# Antibody Fv variants against a cupin type-2 domain-containing protein

Target, a cupin type-2 domain-containing protein from Actinomycetes: MTESVVRVTLLEQSLPDTAVGTVQVRRITLQPDVAGGPHHHNGPVFGSIESGSVFFQVDGGSPTILRAGDVFYEPADTLIDRFDATSEGVTFLGYFLVGPDQAPELTPGPPVVELLPHTEGP

Starting Fv, numbered sequentially along each of its heavy and light chains: VH: QVQLVQSGAEVKKPGASVKVSCKASGYTFTKFFIHWVRQAPGQGLEWMGRINPKNGATKYAPRLQDRVTMTRDTSTSTVYMELSSLRSEDTAVYYCARFDHSRPNDYWGQGTTVTVSS VL: DVVMTQSPLSLPVTLGQPASISCKSSQSLENELGDSFLHWFQQRPGQSPRRLIYKVSKRDSGVPDRFSGSGSGTDFTLKISRVEAEDVGVYYCMQATHDLYTFGQGTRLEIK

In silico complex, binder last:
Amino acid sequence: MTESVVRVTLLEQSLPDTAVGTVQVRRITLQPDVAGGPHHHNGPVFGSIESGSVFFQVDGGSPTILRAGDVFYEPADTLIDRFDATSEGVTFLGYFLVGPDQAPELTPGPPVVELLPHTEGP
Amino acid sequence: QVQLVQSGAEVKKPGASVKVSCKASGYTFTKFFIHWVRQAPGQGLEWMGRINPKNGATKYAPRLQDRVTMTRDTSTSTVYMELSSLRSEDTAVYYCARFDHSRPNDYWGQGTTVTVSS
Amino acid sequence: DVVMTQSPLSLPVTLGQPASISCKSSQSLENELGDSFLHWFQQRPGQSPRRLIYKVSKRDSGVPDRFSGSGSGTDFTLKISRVEAEDVGVYYCMQATHDLYTFGQGTRLEIK
């Protein structure tokens, strides 16, 4: 016997205290073996995998494979090392959250946060 | 100030390997990709590949994938590019560079001349 | 690979006159969020390359305002409003929208 309403929390993510003025939602398809490549966004991104699968890795963390039904989070101004379709390809919804006068952005490579020179330790 | 300082000129025989270093200073080494670009005499620029110094992850141009290896040493803030099985066509100036796509200014090493001759 | 095609490959210009360089890509450089990472580099004789323009139209620090970039999709242009003697060199477009960055062949600018 199933309950008439079943609820499962898939993700709960705290965000900084930032005004959100626009949420843009896109359905994005990467063909089989197409690499999204390293990138970052100017706002938080939430997503849901509709079909296929994707290699996913955030800021040098543990790589994983996201499959249909999985949800994911990309922090603002953080390197997404991989978002690369597997041999199955991937279709997903992306939810792009930005401030009142911003458009969502995707920039290749790591975020540019250095304003002044400094010495890097090991 | 951001600086990329490369190792000195090299003369090699065909079939040998060359390893060029690029020492970074003036910024947080692990926060930016380093790219390698080469230029044969009288020719244009050719992108060879990139490395993420944070984790060592690399991507290489398909033409060179079988012969190029990029590594880094975070303790010395240095990246390395090694090209094996050298041919005369590999005679070029080799540059390391840091590309910033969302703010002003790129940074390039001074270039390293590699001459492959019999 | 994304092929970047420049024209002309050789550009003799009279000092003080305008110059225009075309760069065409084999596929759109607009990413899924509307940004294009098309950059222009200058290489003076005997020097390392130097970026002049990033993201189609944004000038790097210290680049004179006589340099401007424009374009969208697959068609991009670098303009120099009044060529000066120091502008002699080779100019390259480069795309970074798609992984595996690619350069155009270069345009050699000379004073005639």

All structures and effects on binding here are computed estimates, not measurements.

## 1. Light E32->R and L33->M

In CDR-L1, light E32 hydrogen-bonds through its backbone to target R26 and rests against L106. Light L33 lies among target R26, F96, P104, E105 and L106. On a quick pass, the pair is predicted to help binding, and it becomes the running best.

The arginine keeps both contacts, reaches target I28 and hydrogen-bonds to H39, while the methionine trades target R26 for H41. Arginine's longer reach may explain the gain, but this candidate cannot separate the mutations.

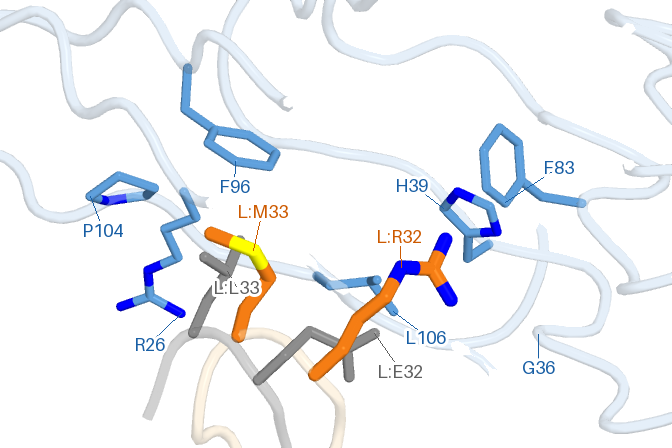
Light E32->R and L33->M, with old side chains gray, new ones orange, and target residues including R26, H39, F96 and L106 blue. Only one of the repeated predictions is pictured each time, with dashes for its possible hydrogen bonds; the text goes by what most predictions agree on, which may be fewer bonds.

## 2. Light D35->Q

Light D35 sits against target E105 and hydrogen-bonds to the L106 backbone. If D35->Q is introduced, binding is expected to improve, so the mutation is carried forward.

Glutamine makes the same contacts. A longer, neutral side chain probably preserves the hydrogen bond without placing a negative charge beside target E105.

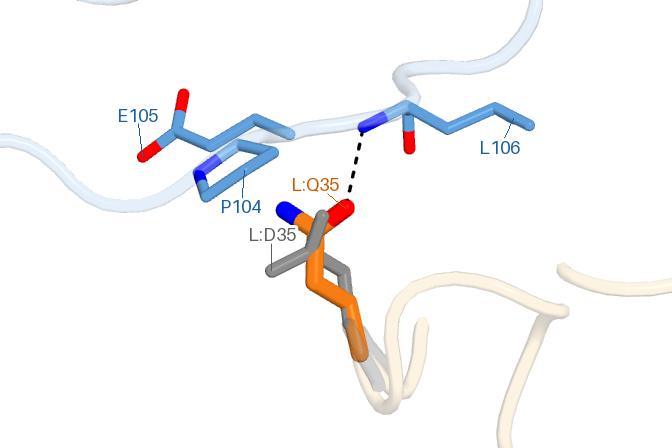
Light D35->Q beside target P104, E105 and L106.

## 3. Light R32->E

Light R32 contacts target R26, I28, H39 and L106. R32->E versus the running best: the predicted advantage goes to the running best, and arginine stays.

Glutamate retains target R26 and L106 but loses I28 and the hydrogen bond to H39. This reversal isolates position 32 and suggests that those extra contacts matter.

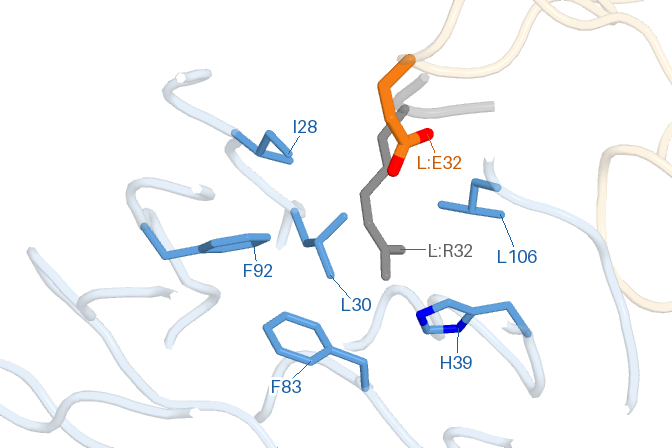
Light R32->E with target I28, H39, F83 and L106.

## 4. Heavy F33->V

Heavy F33, in CDR-H1, lies against target P38, L79, G109 and P110. In the modelled complex, the valine variant binds less favorably than the running best and is dropped.

Valine reaches only target P110, and heavy R50 also loses its hold on target P38. A broad ring seems to bridge this largely nonpolar patch in a way that a small branched side chain cannot.

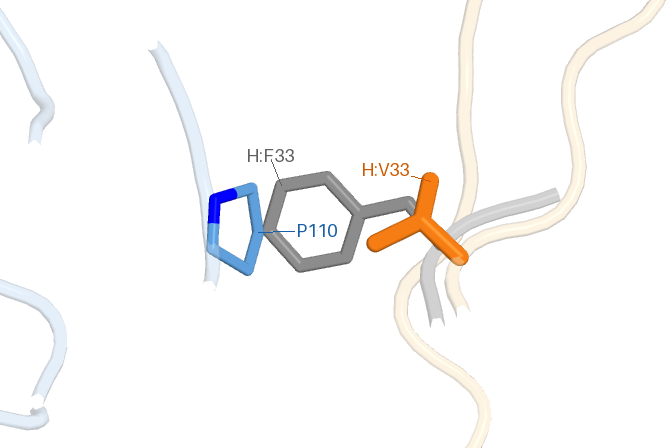
Heavy F33->V near target P110, with the old binder laid onto the new pose.

## 5. Heavy N55->S

Heavy N55, in CDR-H2, only grazes target G60 and D81. Relative to the running best, N55->S makes the predicted interaction neither stronger nor weaker.

Serine has no lasting contact, and there was apparently little to lose. Asparagine stays.

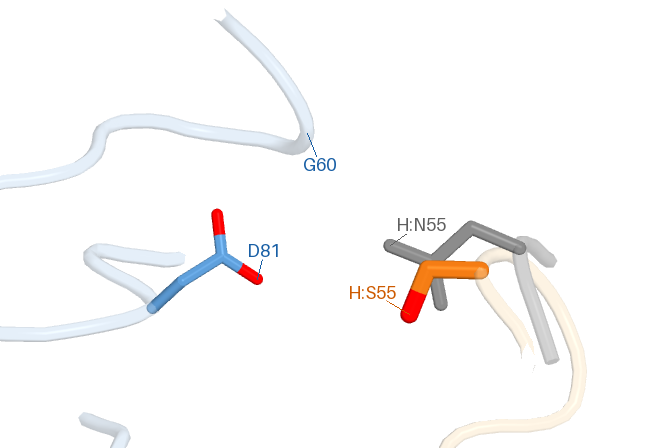
Heavy N55->S near target G60 and D81.

## 6. Heavy K54->R and N55->H

Heavy K54 forms a salt bridge with target D59, next to the loosely engaged heavy N55. After both mutations, the modelled interface is plausibly as stable as before, and neither is kept.

Arginine preserves the salt bridge, as its positive charge would suggest. Histidine meets target G60 and hydrogen-bonds to D81, but these added contacts bring no evident benefit.

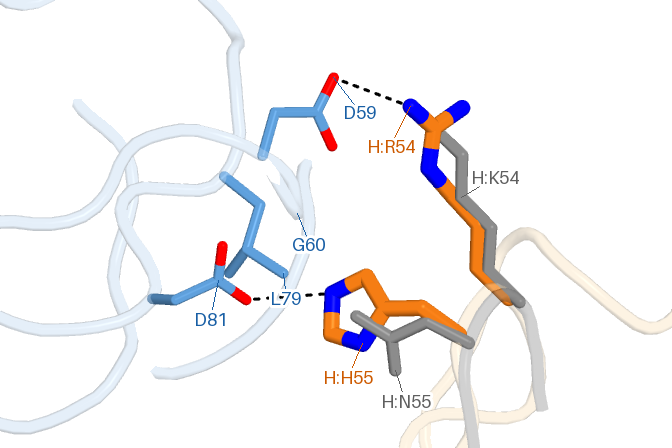
Heavy K54->R and N55->H with target D59, G60, L79 and D81.

## 7. Heavy T28->N, K31->M and F33->Q

In CDR-H1, heavy T28 has no regular partner, K31 touches target V113, and F33 spans the patch around target P38 and P110. At first pass, the trio appears to hurt predicted binding and is set aside.

Asparagine brushes target L115, methionine keeps V113, and glutamine holds only P110. The heavy K54 salt bridge and the heavy R50 contact also disappear. Losing the ring is a likely cause given candidate 4, though the other mutations may contribute.

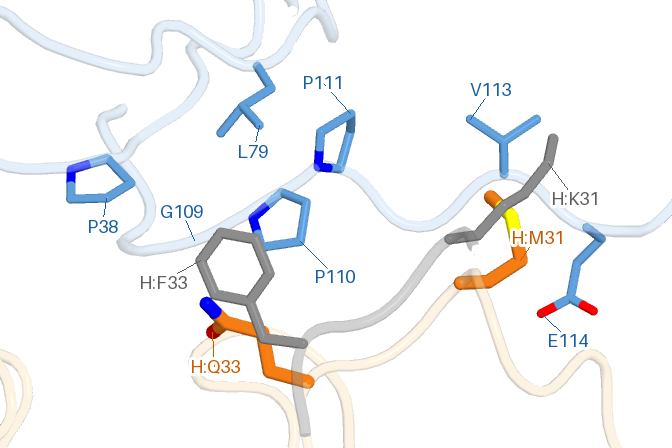
Heavy F33->Q and K31->M with target P38, L79, P110 and V113.

## 8. Heavy T28->H and R50->W, light Q35->M

Heavy T28 is unengaged, heavy R50 leans on target P38, and light Q35 meets target E105 and the L106 backbone. With these mutations introduced, binding is expected to stay about the same, so the running best stands.

Histidine finds no partner, and tryptophan keeps target P38. Methionine gives up the backbone hydrogen bond but lies against target E105 and L106. Packing may compensate for that bond, although opposing effects could be hidden in the combination.

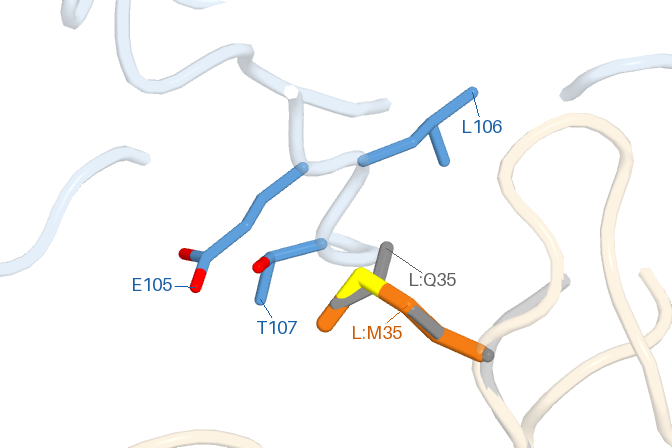
Light Q35->M beside target E105, L106 and T107.

## 9. Heavy R103->M

Heavy R103, in CDR-H3, rests on target V112. R103->M versus the running best is a tie in computed binding, and arginine stays.

Methionine covers the same valine, which suggests that the positive charge contributes little here.

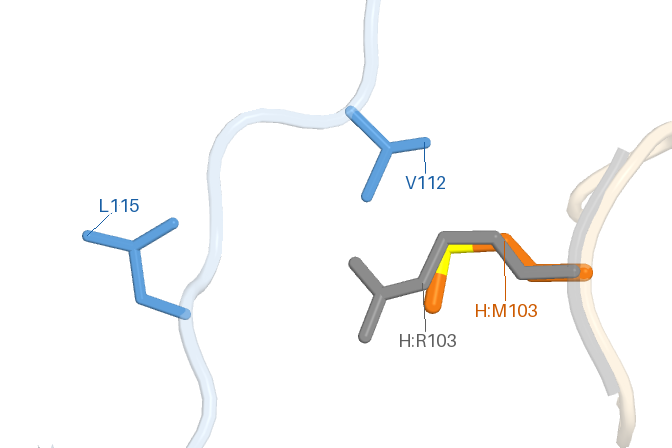
Heavy R103->M near target V112 and L115.

## 10. Heavy F33->Y, light R32->K and T97->I

Heavy F33 covers the target P38 and P110 patch, light R32 reaches target I28 and H39, and light T97 in CDR-L3 skims target G36. In the computed complex, this variant binds far less favorably than the running best and is discarded.

Its placement on the target is too uncertain for new contacts to be read. The added hydroxyl, the lost guanidinium group and the bulkier isoleucine are all possible causes, and none can be singled out.

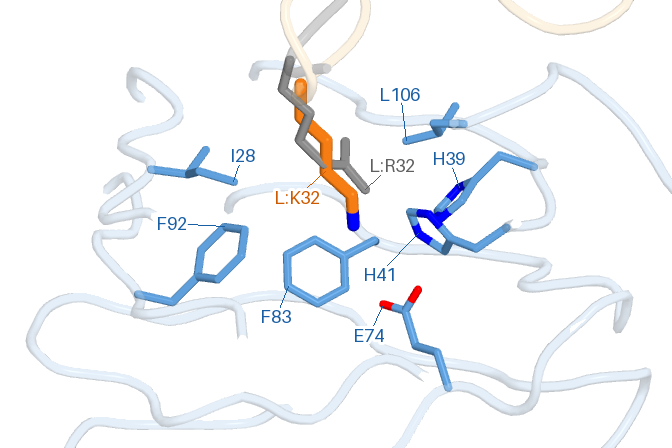
Light R32->K with target I28, H39, F83 and L106.

## 11. Heavy R50->I

Heavy R50, in CDR-H2, sits against target P38. Relative to the running best, R50->I makes the predicted interaction much weaker, so arginine is retained.

Isoleucine makes no consistent contact, and light D99 comes away from target G37. Since tryptophan is tolerated within candidate 8, the position probably needs enough reach to cover the proline more than it needs a charge.

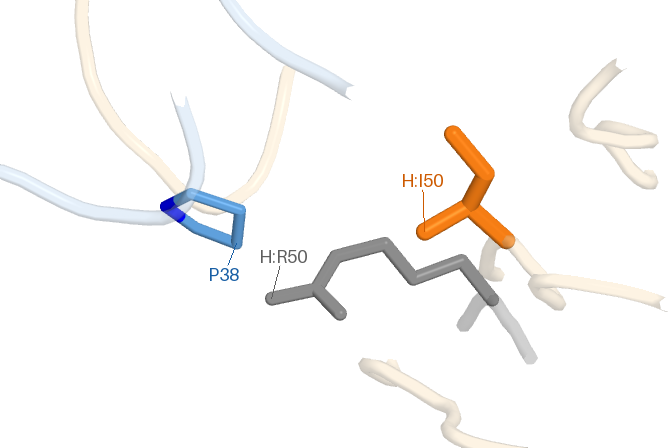
Heavy R50->I beside target P38.

## 12. Heavy R103->S, light R32->W

Heavy R103 touches target V112, while light R32 hydrogen-bonds to target R26 and H39 and contacts I28 and L106. The predicted interface after both mutations is plausibly as stable as before, and the running best is unchanged.

Serine lets go of the target. Tryptophan loses both hydrogen bonds but spreads over target I28, L30, G36 and L106, so wider nonpolar contact may stand in for them.

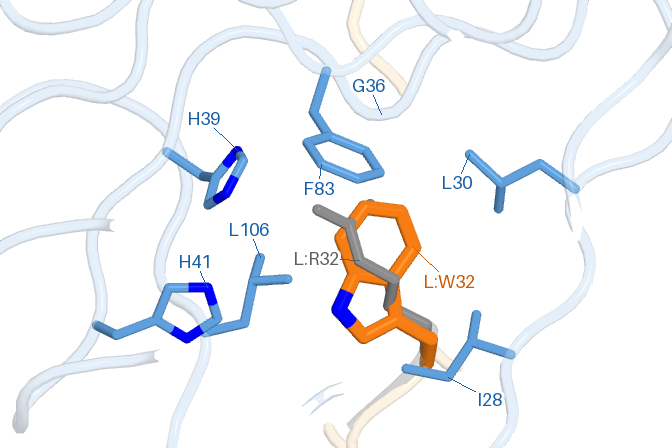
Light R32->W among target I28, L30, G36 and L106.

## 13. Heavy F32->W, light Q35->K and D99->S

Heavy F32 contacts target V112, light Q35 engages target E105 and the L106 backbone, and light D99 rests on target G37. A quick pass predicts that these mutations hurt binding badly, and none is kept.

Tryptophan adds target E114, but lysine loses the hydrogen bond and only skims P104 and E105, while serine loses G37. The light-chain losses plausibly dominate, though no mutation is isolated. Lysine forms no salt bridge with target E105 despite their opposite charges.

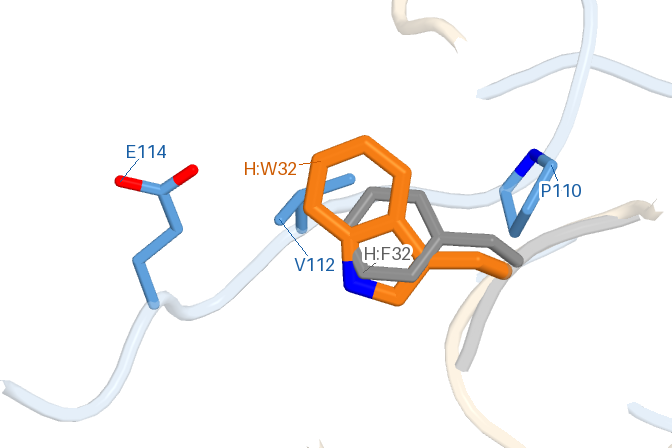
Heavy F32->W with target P110, V112 and E114.

## 14. Heavy K31->R

Heavy K31 lies against target V113. If arginine is introduced here, predicted binding stays about the same, and lysine remains.

The contact moves to target E114 without forming a salt bridge, apparently an even exchange between neighboring loop residues.

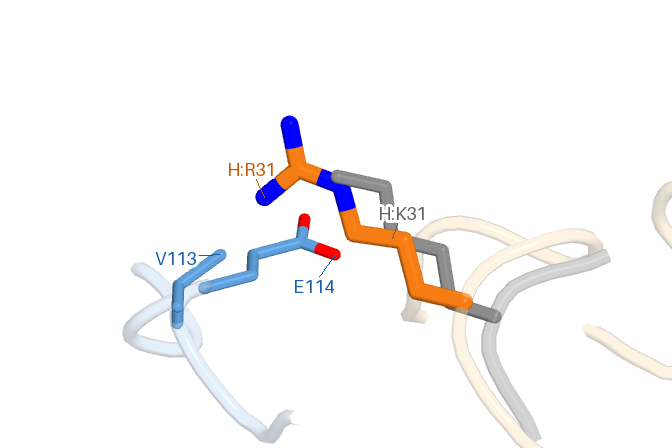
Heavy K31->R near target V113 and E114.

## 15. Heavy N52->Y, light R32->W and F37->I

Heavy N52 grazes target L79 and D81, light R32 occupies the site by target I28 and H39, and light F37 lies along target L106, T107 and P108. This trio versus the running best: the modelled advantage is with the running best, which stays.

Tyrosine settles against target L79 and P110, and tryptophan covers a wide area including I28, H39 and F83. However, isoleucine keeps only target P108, and heavy F33 loses target L79. With tryptophan tolerated in candidate 12, the missing light F37 ring is a reasonable suspect, as is crowding by the tyrosine.

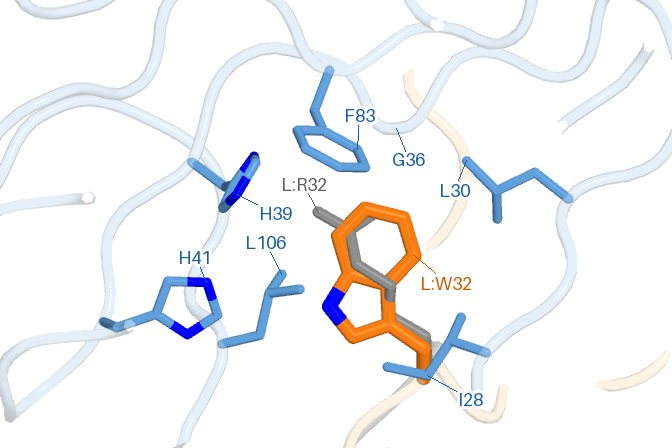
Light R32->W with target I28, L30, H39 and F83.

## 16. Heavy S102->G, light M33->L and H98->Y

Heavy S102 brushes target T107, light M33 lies among target F96, P104, E105 and L106, and light H98 has no stable contact. In the modelled complex, this variant binds more favorably than the running best and replaces it.

Glycine still only brushes target T107, leucine regains R26, and tyrosine reaches V34. Light D99 gains a backbone-to-backbone hydrogen bond with target A35, while light N31 loses its bond to target L106. Closer engagement of CDR-L3 may explain the gain, but the credit belongs to the set.

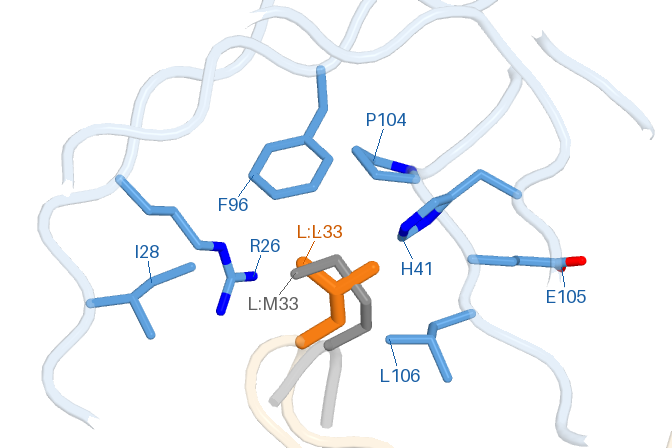
Light M33->L among target R26, F96, P104, E105 and L106.

## 17. Light Q35->N and F37->Y

Light Q35 contacts target E105 and L106 and hydrogen-bonds to the latter's backbone, while light F37 covers target L106 through P108. Relative to the running best, the pair makes the computed interaction weaker and is not adopted.

Asparagine keeps the hydrogen bond but stops packing against target L106. Tyrosine keeps the ring's contacts and adds hydrogen bonds to target T107 and the L106 backbone, while light Y98 loses target V34. These mixed changes do not clearly explain the decline.

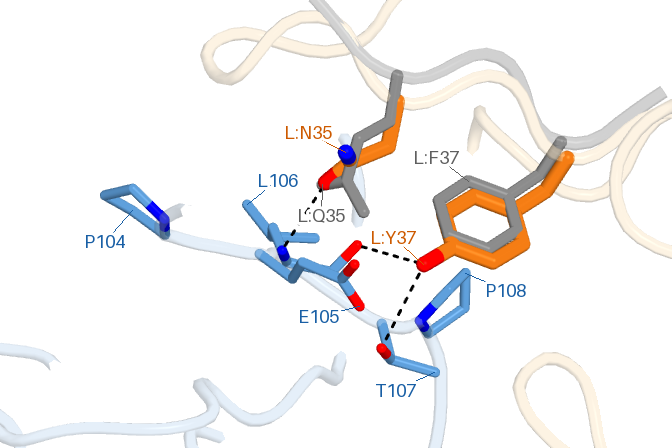
Light Q35->N and F37->Y along target P104 through P108.

## The final design and what the target favors

Candidate 16 is the overall best, with a confidently modelled interface and far better predicted binding than the start. It carries heavy S102->G and light E32->R, D35->Q and H98->Y, with light position 33 back at leucine.

Final Fv: VH: QVQLVQSGAEVKKPGASVKVSCKASGYTFTKFFIHWVRQAPGQGLEWMGRINPKNGATKYAPRLQDRVTMTRDTSTSTVYMELSSLRSEDTAVYYCARFDHGRPNDYWGQGTTVTVSS VL: DVVMTQSPLSLPVTLGQPASISCKSSQSLENRLGQSFLHWFQQRPGQSPRRLIYKVSKRDSGVPDRFSGSGSGTDFTLKISRVEAEDVGVYYCMQATYDLYTFGQGTRLEIK

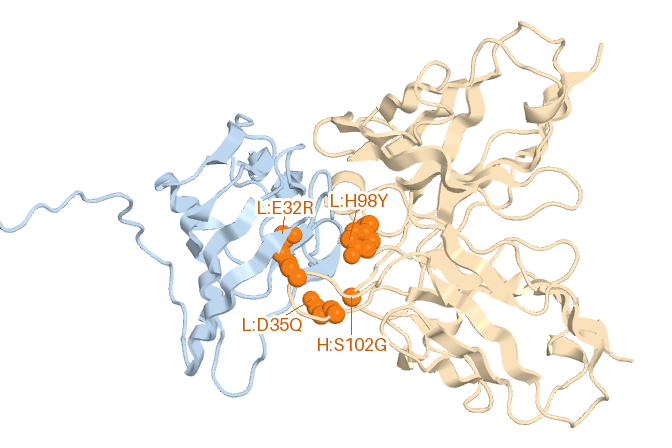
The whole final complex, with the target pale blue, the binder pale orange, and side chains that differ from the start as orange spheres.

On the light chain, the predictions favor a CDR-L1 gathered around target L106. Position 32 suits a large side chain that reaches target I28, with arginine best supported and tryptophan a possible substitute. Position 35 suits a long, neutral residue such as glutamine beside target E105. The favored designs also have leucine or methionine at 33 and phenylalanine at 37. In CDR-L3, light Y98 and D99 engage the target loop from V34 to G37, though their support comes only from combined mutations.

On the heavy chain, the predictions favor phenylalanine at 33 across target P38, L79 and P110, and a far-reaching side chain at 50 against target P38. Either lysine or arginine at 54 pairs with target D59. Heavy positions 31, 55 and 103 appear tolerant.

The predictions argue against acidic residues at light 32 and 35 and short branched ones at heavy 33 and 50. They also caution against judging a mutation by its added hydrogen bonds alone, since these can accompany unchanged or weaker predicted binding.